Designing a minibinder for the ferredoxin subunit of biphenyl dioxygenase

The target is the ferredoxin subunit of the biphenyl dioxygenase system from Pseudomonadota, a small bacterial electron carrier. Its sequence is: MSDWVDVAAIGDFPAGAVRSVEVDGAQVAVFNVDGTCYAIEDICPHDGGILTGGVVEGDVVVCPRHGARFCIRTGKVLAPPAYEDVVAFPVRIEAGVVQVRDDRWD

The binder is a helical minibinder of 86 residues, which starts as: SPGLSPGARRFLRRAARKLMERYPKGDSPEAKREGLEEVLEIMDDPEKAAALKREFRKKVSGEREFERFMRQLREIIKEMIRELEQ

A model of the two together, with the target as the first chain:
């Protein structure tokens, strides 16, 4: 089982916050959506660009390059020009710290 | 493989160990090497590789990125085999 990676103290990561961190060589975007934290791979499958910096509308992130949309909670693609999902990762809060883990090989 | 971050190397080595567990040969260095060699043979067989790629496709976002992942995985397995031969 891979290790949990620290993202931020919860007090520094309020609702609406976004942060990109490296987890086992993958870049992972972590979002606080109305008090619940979610994580998806920080990549747009359309062109390989990053998703962080895009508009966040509720639980949807909009890729800043060409406007593809993804569900932050699940990584599911919601609108073109991307046509495939992004990987989602588990998030927890432990001792006041938001953490993310790469569970792809559990 | 040159150019890989420590995190990327850990991920690829974990992936290789997971694949080797499917073809268990025992716990000795020689048995582990044989398991990894069988994984390489599977990756070189188009029919067996297709099933493996379909299973792994969802673990990597993006087609180009997935192709890179498969190439890097093959190189990491070769590296692990060389380490076991020392």
């Amino acid at each position: 089982m891979s290790d949990w990676v620290d993202v931020a103290a919860i007090g520094d990561f309020p609702a609406g916050a976004v942060r990109s961190v490296e987890v086992d060589g993958a870049q992972v975007a972590v979002f606080n959506v109305d008090g619940t934290c979610y994580a998806i791979e920080d990549i747009c499958p359309h062109d390989g660009g990053i998703l962080t910096g895009g508009v966040v509308e509720g639980d949807v992130v909009v890729c800043p390059r060409h406007g593809a949309r993804f569900c932050i909670r699940t990584g599911k693609v919601l609108a073109p020009p991307a046509y495939e999902d992004v990987v989602a990762f588990p998030v927890r809060i432990e001792a006041g710290v938001v953490q993310v883990r790469d569970d792809r090989w559990d | 493989s040159p150019g890989l971050s420590p995190g990327a190397r850990r991920f690829l080595r974990r992936a290789a160990r997971k694949l080797m567990e499917r073809y268990p040969k025992g716990d000795s260095p020689e048995a582990k090497r044989e398991g990894l060699e069988e994984v390489l043979e599977i990756m070189d067989d188009p029919e067996k590789a297709a099933a493996l790629k379909r299973e792994f496709r969802k673990k990597v976002s993006g087609e180009r990125e997935f192709e890179r992942f498969m190439r890097q995985l093959r190189e990491i397995i070769k590296e692990m085999i060389r380490e076991l031969e020392q």

The site on the target consists mostly of loops, with E22 and E41 contributed by strands. It is rich in acidic residues, including D24, D47, E84 and D102, and also holds the basic R104 and the hydrophobic I43, V86, V87 and W105.

All structures and outcomes here are computational predictions, and none comes from an assay. Each mutant is made from the best design so far, called the parent, and compared with it. Substitutions are always in the binder.

The first mutant is R64V, in helix 4. The starting design has no reliable placement on the target, so the arginine has no partners to name. In the prediction, R64V appears to impair binding to the target. The mutant cannot be placed either, so contacts offer no explanation. The starting design remains the parent.

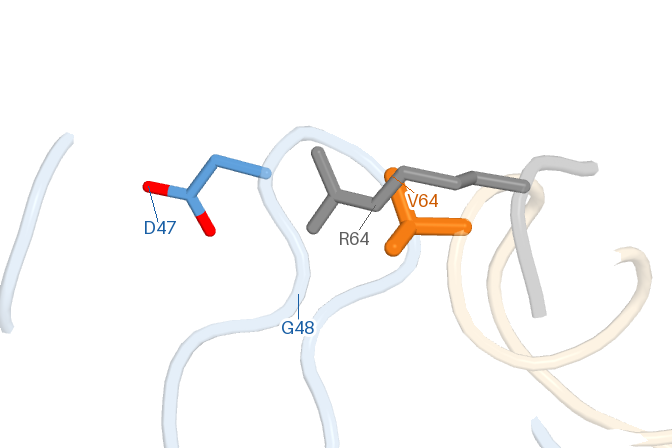
R64V is shown near target D47 and G48, with the old side chain gray, the new one orange and target residues blue. These views use one predicted model apiece and draw its polar contacts as dashes; the description keeps to bonds found in a majority of the models.

A8E puts an acid in helix 1, replacing an alanine whose contacts are likewise unknown. The A8E variant is predicted to be a stronger binder than the parent. It settles into a defined position, with E8 resting against target G25. Glycine leaves its backbone exposed, and the longer side chain may simply reach that surface, since E8 forms no salt bridge. A8E is carried forward.

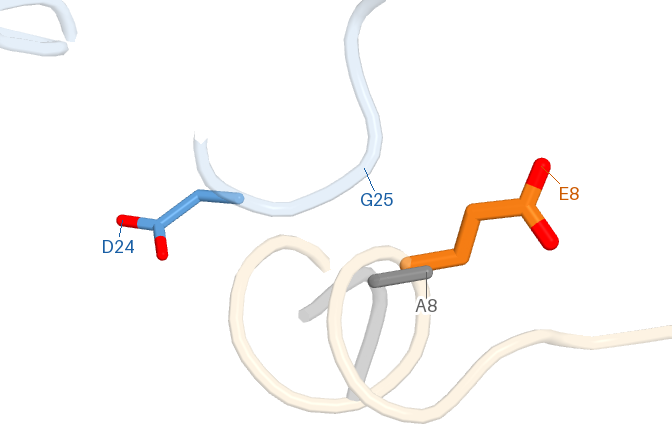
A8E is shown with target D24 and G25.

R14K/S61L changes two separate parts of the binder. In helix 1, R14 forms a salt bridge with target D24 and lies against target W105. The loop residue S61 hydrogen-bonds to target E41 through both side chain and backbone, bonds to the backbone of target V87 and touches target V86. The pair brings a large loss in predicted affinity, and the binder no longer has a dependable placement. Lysine keeps the charge but lacks arginine's flat, multiply bonding tip, and leucine has no hydroxyl. Either could be responsible, and neither is kept.

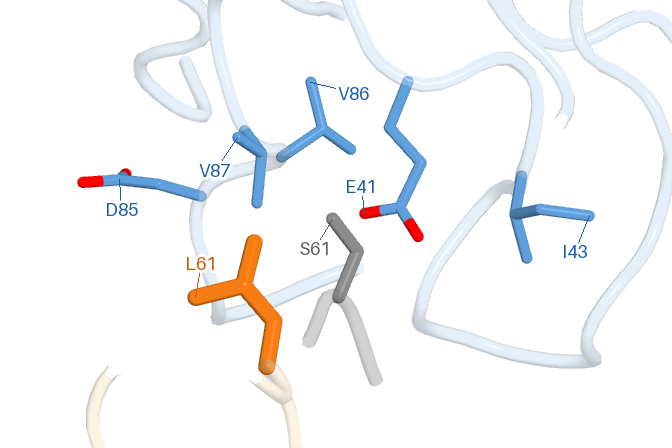
S61L is shown with target E41, I43, D85, V86 and V87.

K18Y/E63Q replaces a helix 1 lysine that leans on target W105 and a helix 4 glutamate that only grazes target E84. When the pair is modeled, the complex is stabilized. Y18 and Q63 keep those same contacts, while binder K59 stops packing against target R104. An aromatic ring may be a better neighbor for tryptophan, and the amide may ease repulsion from E84, but the two effects cannot be separated. This mutant becomes the parent.

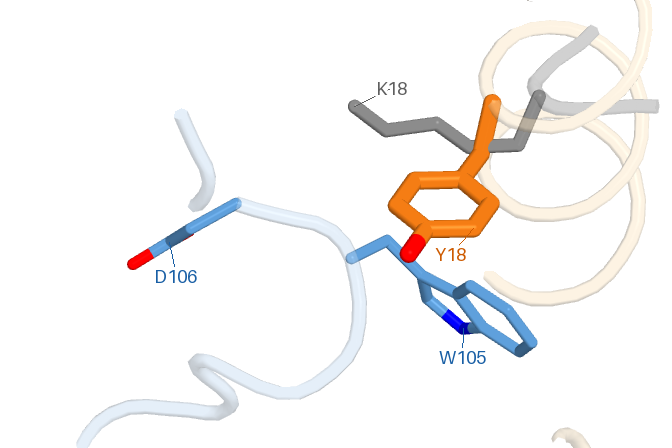
K18Y is shown with target W105 and D106.

S5D/E65D alters a loop serine that brushes target E22 and G25, and a helix 4 glutamate that rests on target I43. With both in place, the modeled binder appears to fall far short of the parent, and its position on the target becomes uncertain. D5 may be repelled by E22, or D65 may be too short to cover I43. The parent stays.

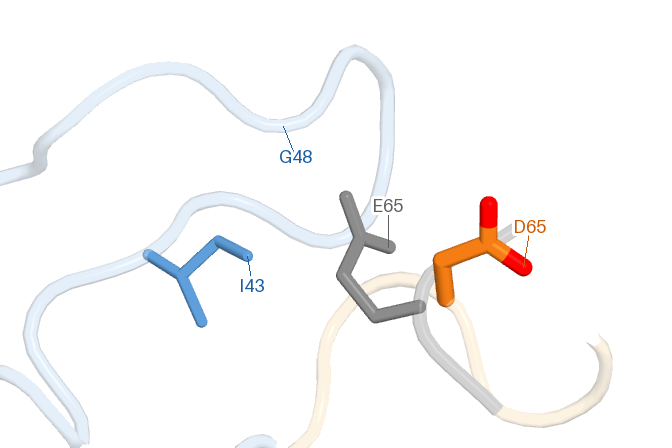
E65D is laid onto the parent's pose beside target I43 and G48.

In F11M/E37K, the helix 1 phenylalanine starts out against target D24, R104 and W105, while E37 in helix 2 has no lasting contact with the target. In the prediction, the pair appears to improve binding greatly. M11 touches only W105, and K37 finds no steady partner. A flexible, uncharged methionine may fit beside the tryptophan better than a rigid ring, and the charge reversal may suit an acidic target from a distance. Neither is tested alone, and both are carried forward.

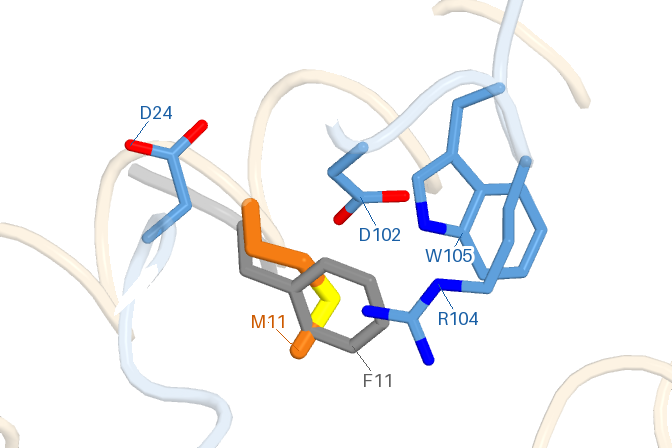
F11M is shown with target D24, D102, R104 and W105.

E65Q removes the charge from the side chain lying on target I43 while keeping its length. This variant is predicted to bind about as well as the parent. Q65 still lies on I43, and binder Q63 gains a backbone hydrogen bond to target E84. The charge at position 65 thus seems dispensable, as is reasonable beside a hydrophobic partner. The parent retains E65.

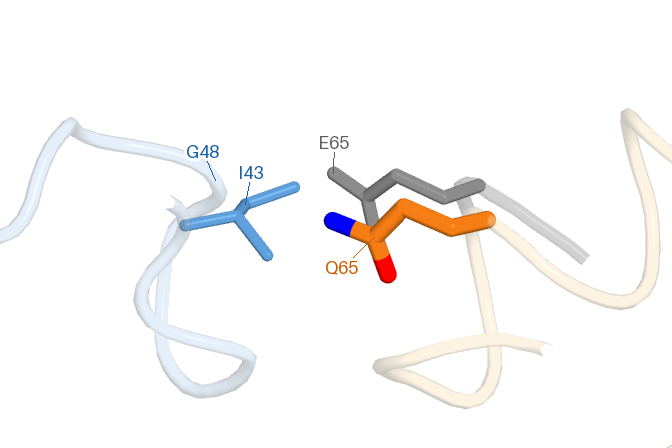
E65Q is shown with target I43 and G48.

M11R/E65A replaces the methionine against target W105 and the glutamate against target I43. The result is a large loss in predicted affinity. R11 lies against target D24 instead of W105 and comes close to the positive charge of target R104. A65 hardly reaches I43, and binder R14 loses a salt bridge to target D102, although the Q63 backbone bond appears again. Charge repulsion and thinner packing may both contribute. The mutant is set aside.

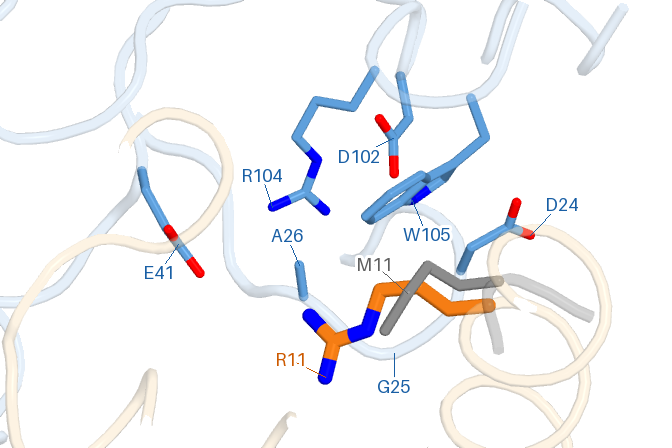
M11R is shown with target residues including D24, D102, R104 and W105.

R54E/K58P/E65Q combines two helix 3 substitutions with the amide at position 65. R54 has no steady partner, K58 skims target V87, and E65 rests on target I43. When the three are modeled, the complex is essentially unaffected. Each new residue behaves much like the old one, and Q63 gains its backbone bond to target E84. Positions 54 and 58 seem tolerant, perhaps because they are peripheral, even though proline often disrupts a helix. The parent is unchanged.

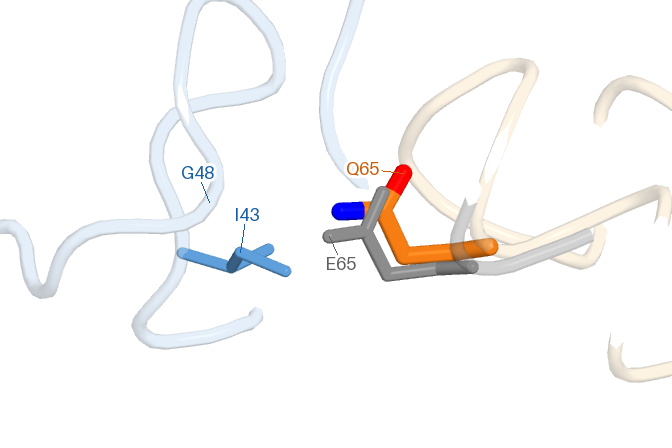
The E65Q substitution of this mutant is shown with target I43 and G48.

R10D/A15L/E65A touches three contacts. In helix 1, R10 forms a salt bridge with target D24 and A15 sits against target W105, while E65 meets target I43. With these substitutions in place, the modeled binder appears to underperform the parent by a wide margin, and no clear bound arrangement emerges. D10 would put an acid opposite D24, leucine may crowd W105, and A65 offers I43 less surface. Any of these could account for the loss, and none is kept.

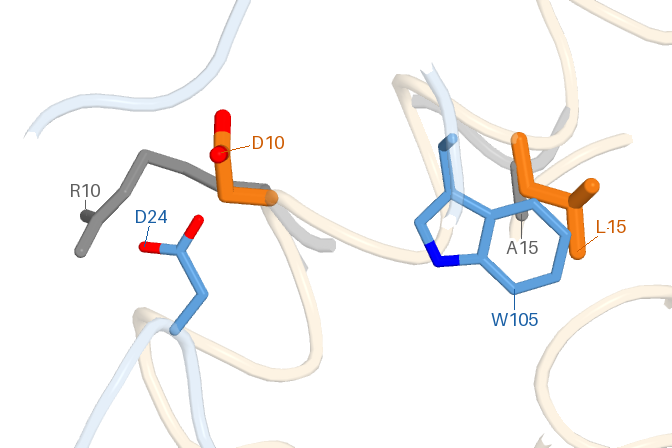
A15L and R10D are laid onto the parent's pose beside target D24 and W105.

G3R/M11R replaces a loop glycine that has no lasting target contact, together with the methionine on target W105. In the prediction, the pair appears to impair binding severely. R3 makes no steady contact. R11 hydrogen-bonds to the backbone of target D24, but gives up W105 and again approaches target R104. The new bond probably cannot repay those costs, and the parent stands.

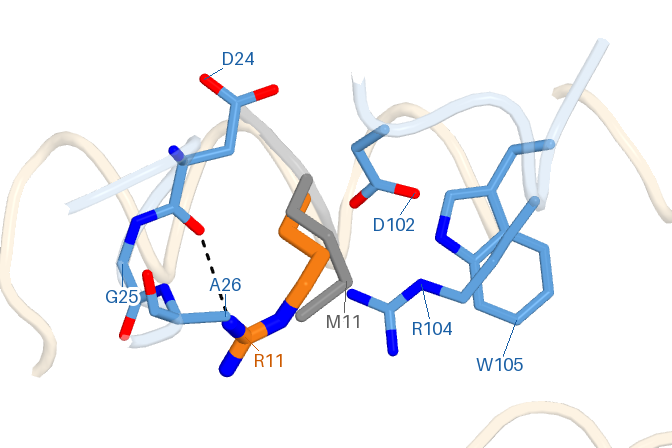
M11R is shown with target D24, G25, A26, D102, R104 and W105.

M11R/E21M changes the same W105 neighbor along with a helix 1 glutamate that has no regular partner on the target. This variant is predicted to be a far weaker binder than the parent, and is dropped. M21 gains no contact, and R11 once more sits near target R104. M11R has now fared badly with three different companions, which points to the arginine as the likely cause. Even on an acidic target, a positive charge can land beside another.

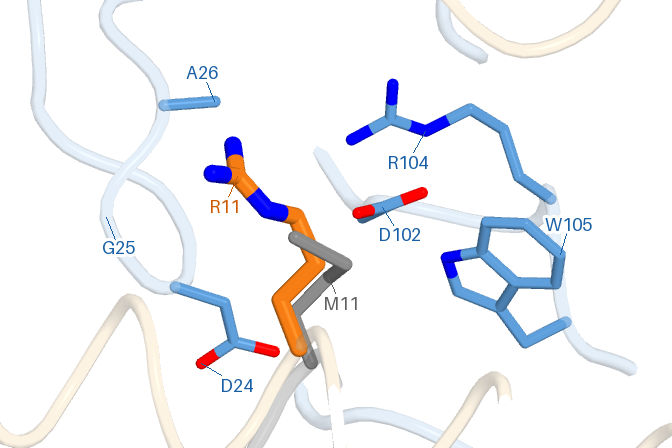
The M11R substitution of this mutant is shown near target D24, D102, R104 and W105.

S61T/F69A alters the serine that hydrogen-bonds to target E41 and the V87 backbone and touches V86, plus a helix 4 phenylalanine lying against target W105. The pair gives a loss in predicted affinity. T61 keeps the serine's contacts and adds target I43 and P45, and binder K59 regains its packing against target R104, but A69 no longer reaches the target. Losing the ring beside W105 is a plausible cause, though threonine could also crowd its surroundings. Neither substitution is retained.

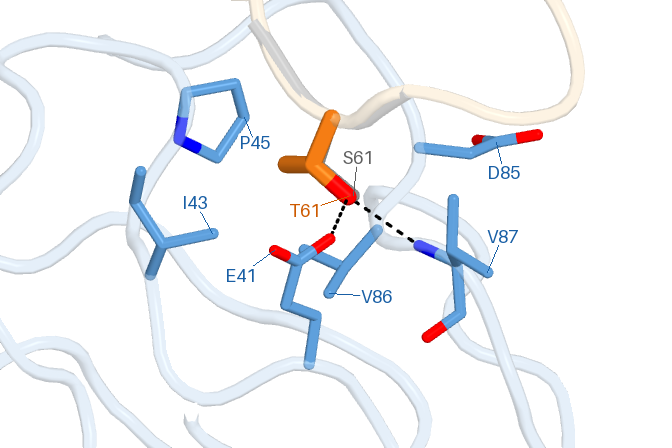
S61T is shown with target E41, I43, P45, D85, V86 and V87.

F56L/E65L puts leucine in place of a helix 3 phenylalanine touching target W105 and the glutamate touching target I43. When the pair is modeled, the complex is about as stable as before. Both leucines keep those contacts, and Q63 gains its backbone bond to target E84. Position 56 apparently does not need a ring, and position 65 seems to accept varied side chains that reach I43. The parent stays.

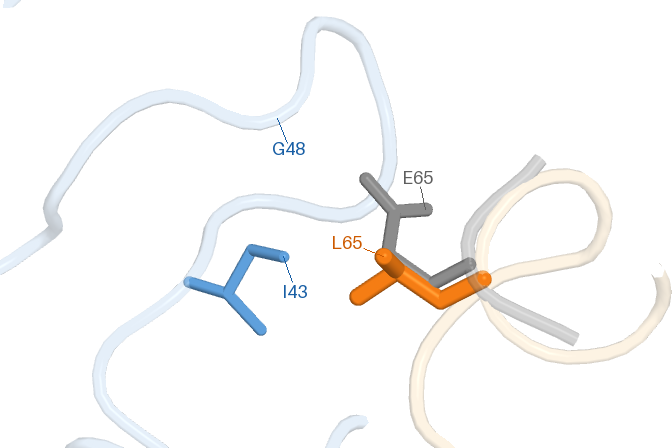
E65L is shown with target I43 and G48.

G3N/F56M/F66L also replaces the phenylalanine on target W105, along with loop G3 and helix 4 F66, neither of which has a steady target contact. With all three in place, the modeled binder appears to outbind the parent. M56 rests on W105, while N3 and L66 stay out of the interface. The Q63 backbone bond forms, but it also forms in mutants that bring no gain. Methionine may mold itself to the tryptophan better than phenylalanine or leucine, or L66 may adjust the binder's own packing. All three are carried forward.

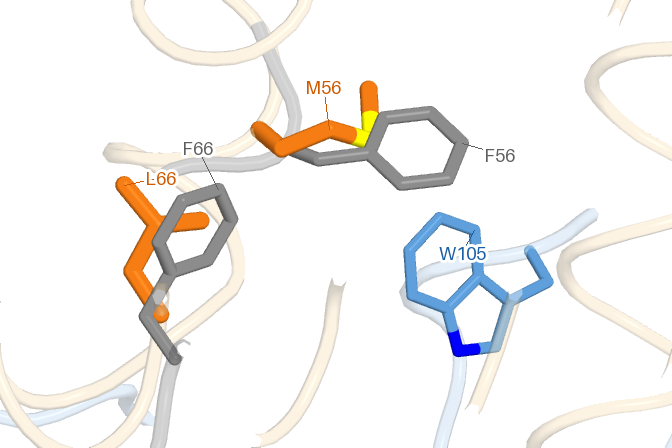
F56M and F66L are shown with target W105.

In R10K/K59M/F69L, R10 starts in a salt bridge with target D24 and F69 lies against target W105. K59, in helix 3, also touches W105 and makes hydrogen bonds with target R104 that involve both residues' backbones. In the prediction, the combination appears to impair binding greatly, and the binder cannot be placed with confidence. Lysine may hold D24 less well, methionine cannot replace a side-chain hydrogen bond donor, and leucine may cover less of W105. Their shares are unknown, and the parent is kept.

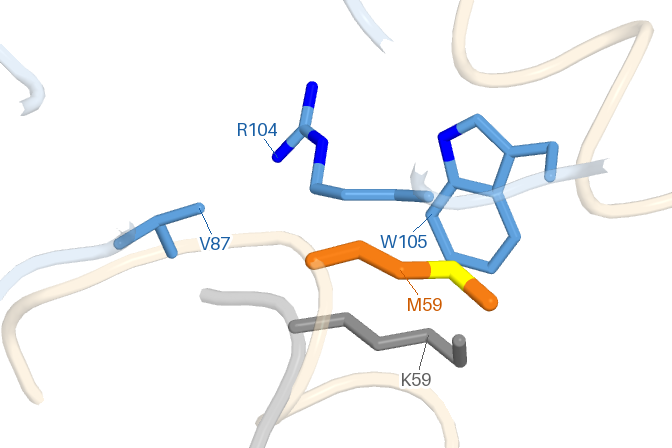
K59M is laid onto the parent's pose beside target V87, R104 and W105.

The best design overall is G3N/A8E/F11M/K18Y/E37K/F56M/E63Q/F66L. It is predicted to bind far better than the starting design, and its interface is modeled with confidence. Its sequence is: SPNLSPGERRMLRRAARYLMERYPKGDSPEAKREGLKEVLEIMDDPEKAAALKREMRKKVSGQRELERFMRQLREIIKEMIRELEQ

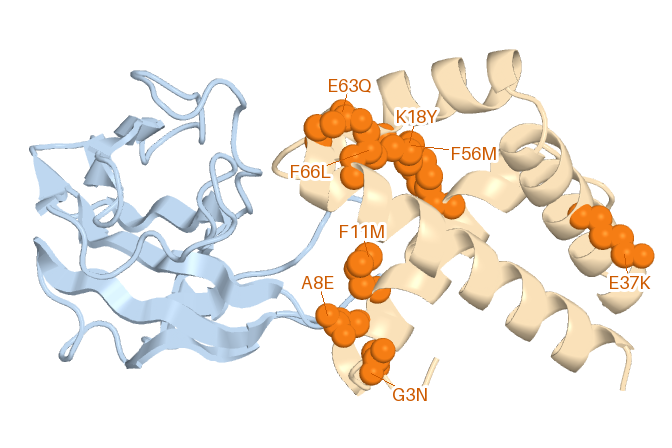
The whole final complex is shown with the target pale blue, the binder pale orange and side chains that differ from the start as orange spheres.

The predictions favor a binder that surrounds target W105, here with M11, R14, A15 and Y18 from helix 1, M56 and K59 from helix 3, and F69 from helix 4. The preferred designs have flexible hydrophobic side chains at 11 and 56, aromatic rings at 18 and 69, and a small residue at 15, although these preferences are inferred from combined substitutions.

Around that center, the models favor arginines facing the target's acids: binder R10 and R14 with D24, R14 with D102, and R57 with E84. A small hydroxyl-bearing residue at binder position 61 links target E41 and the V87 backbone, binder K59 bonds to target R104, and binder E8 and R64 rest on target G25 and D47, respectively. Position 65 seems to need enough reach to meet target I43, with glutamate, glutamine and leucine all serving.

The predictions argue against arginine at 11, beside target R104, and valine at 64. With less certainty about the individual causes, they also disfavor acids at 5 and 10, lysine in place of R10 or R14, leucine at 15 or 61, methionine at 59, shortening position 65 to aspartate or alanine, and removing the ring at 69.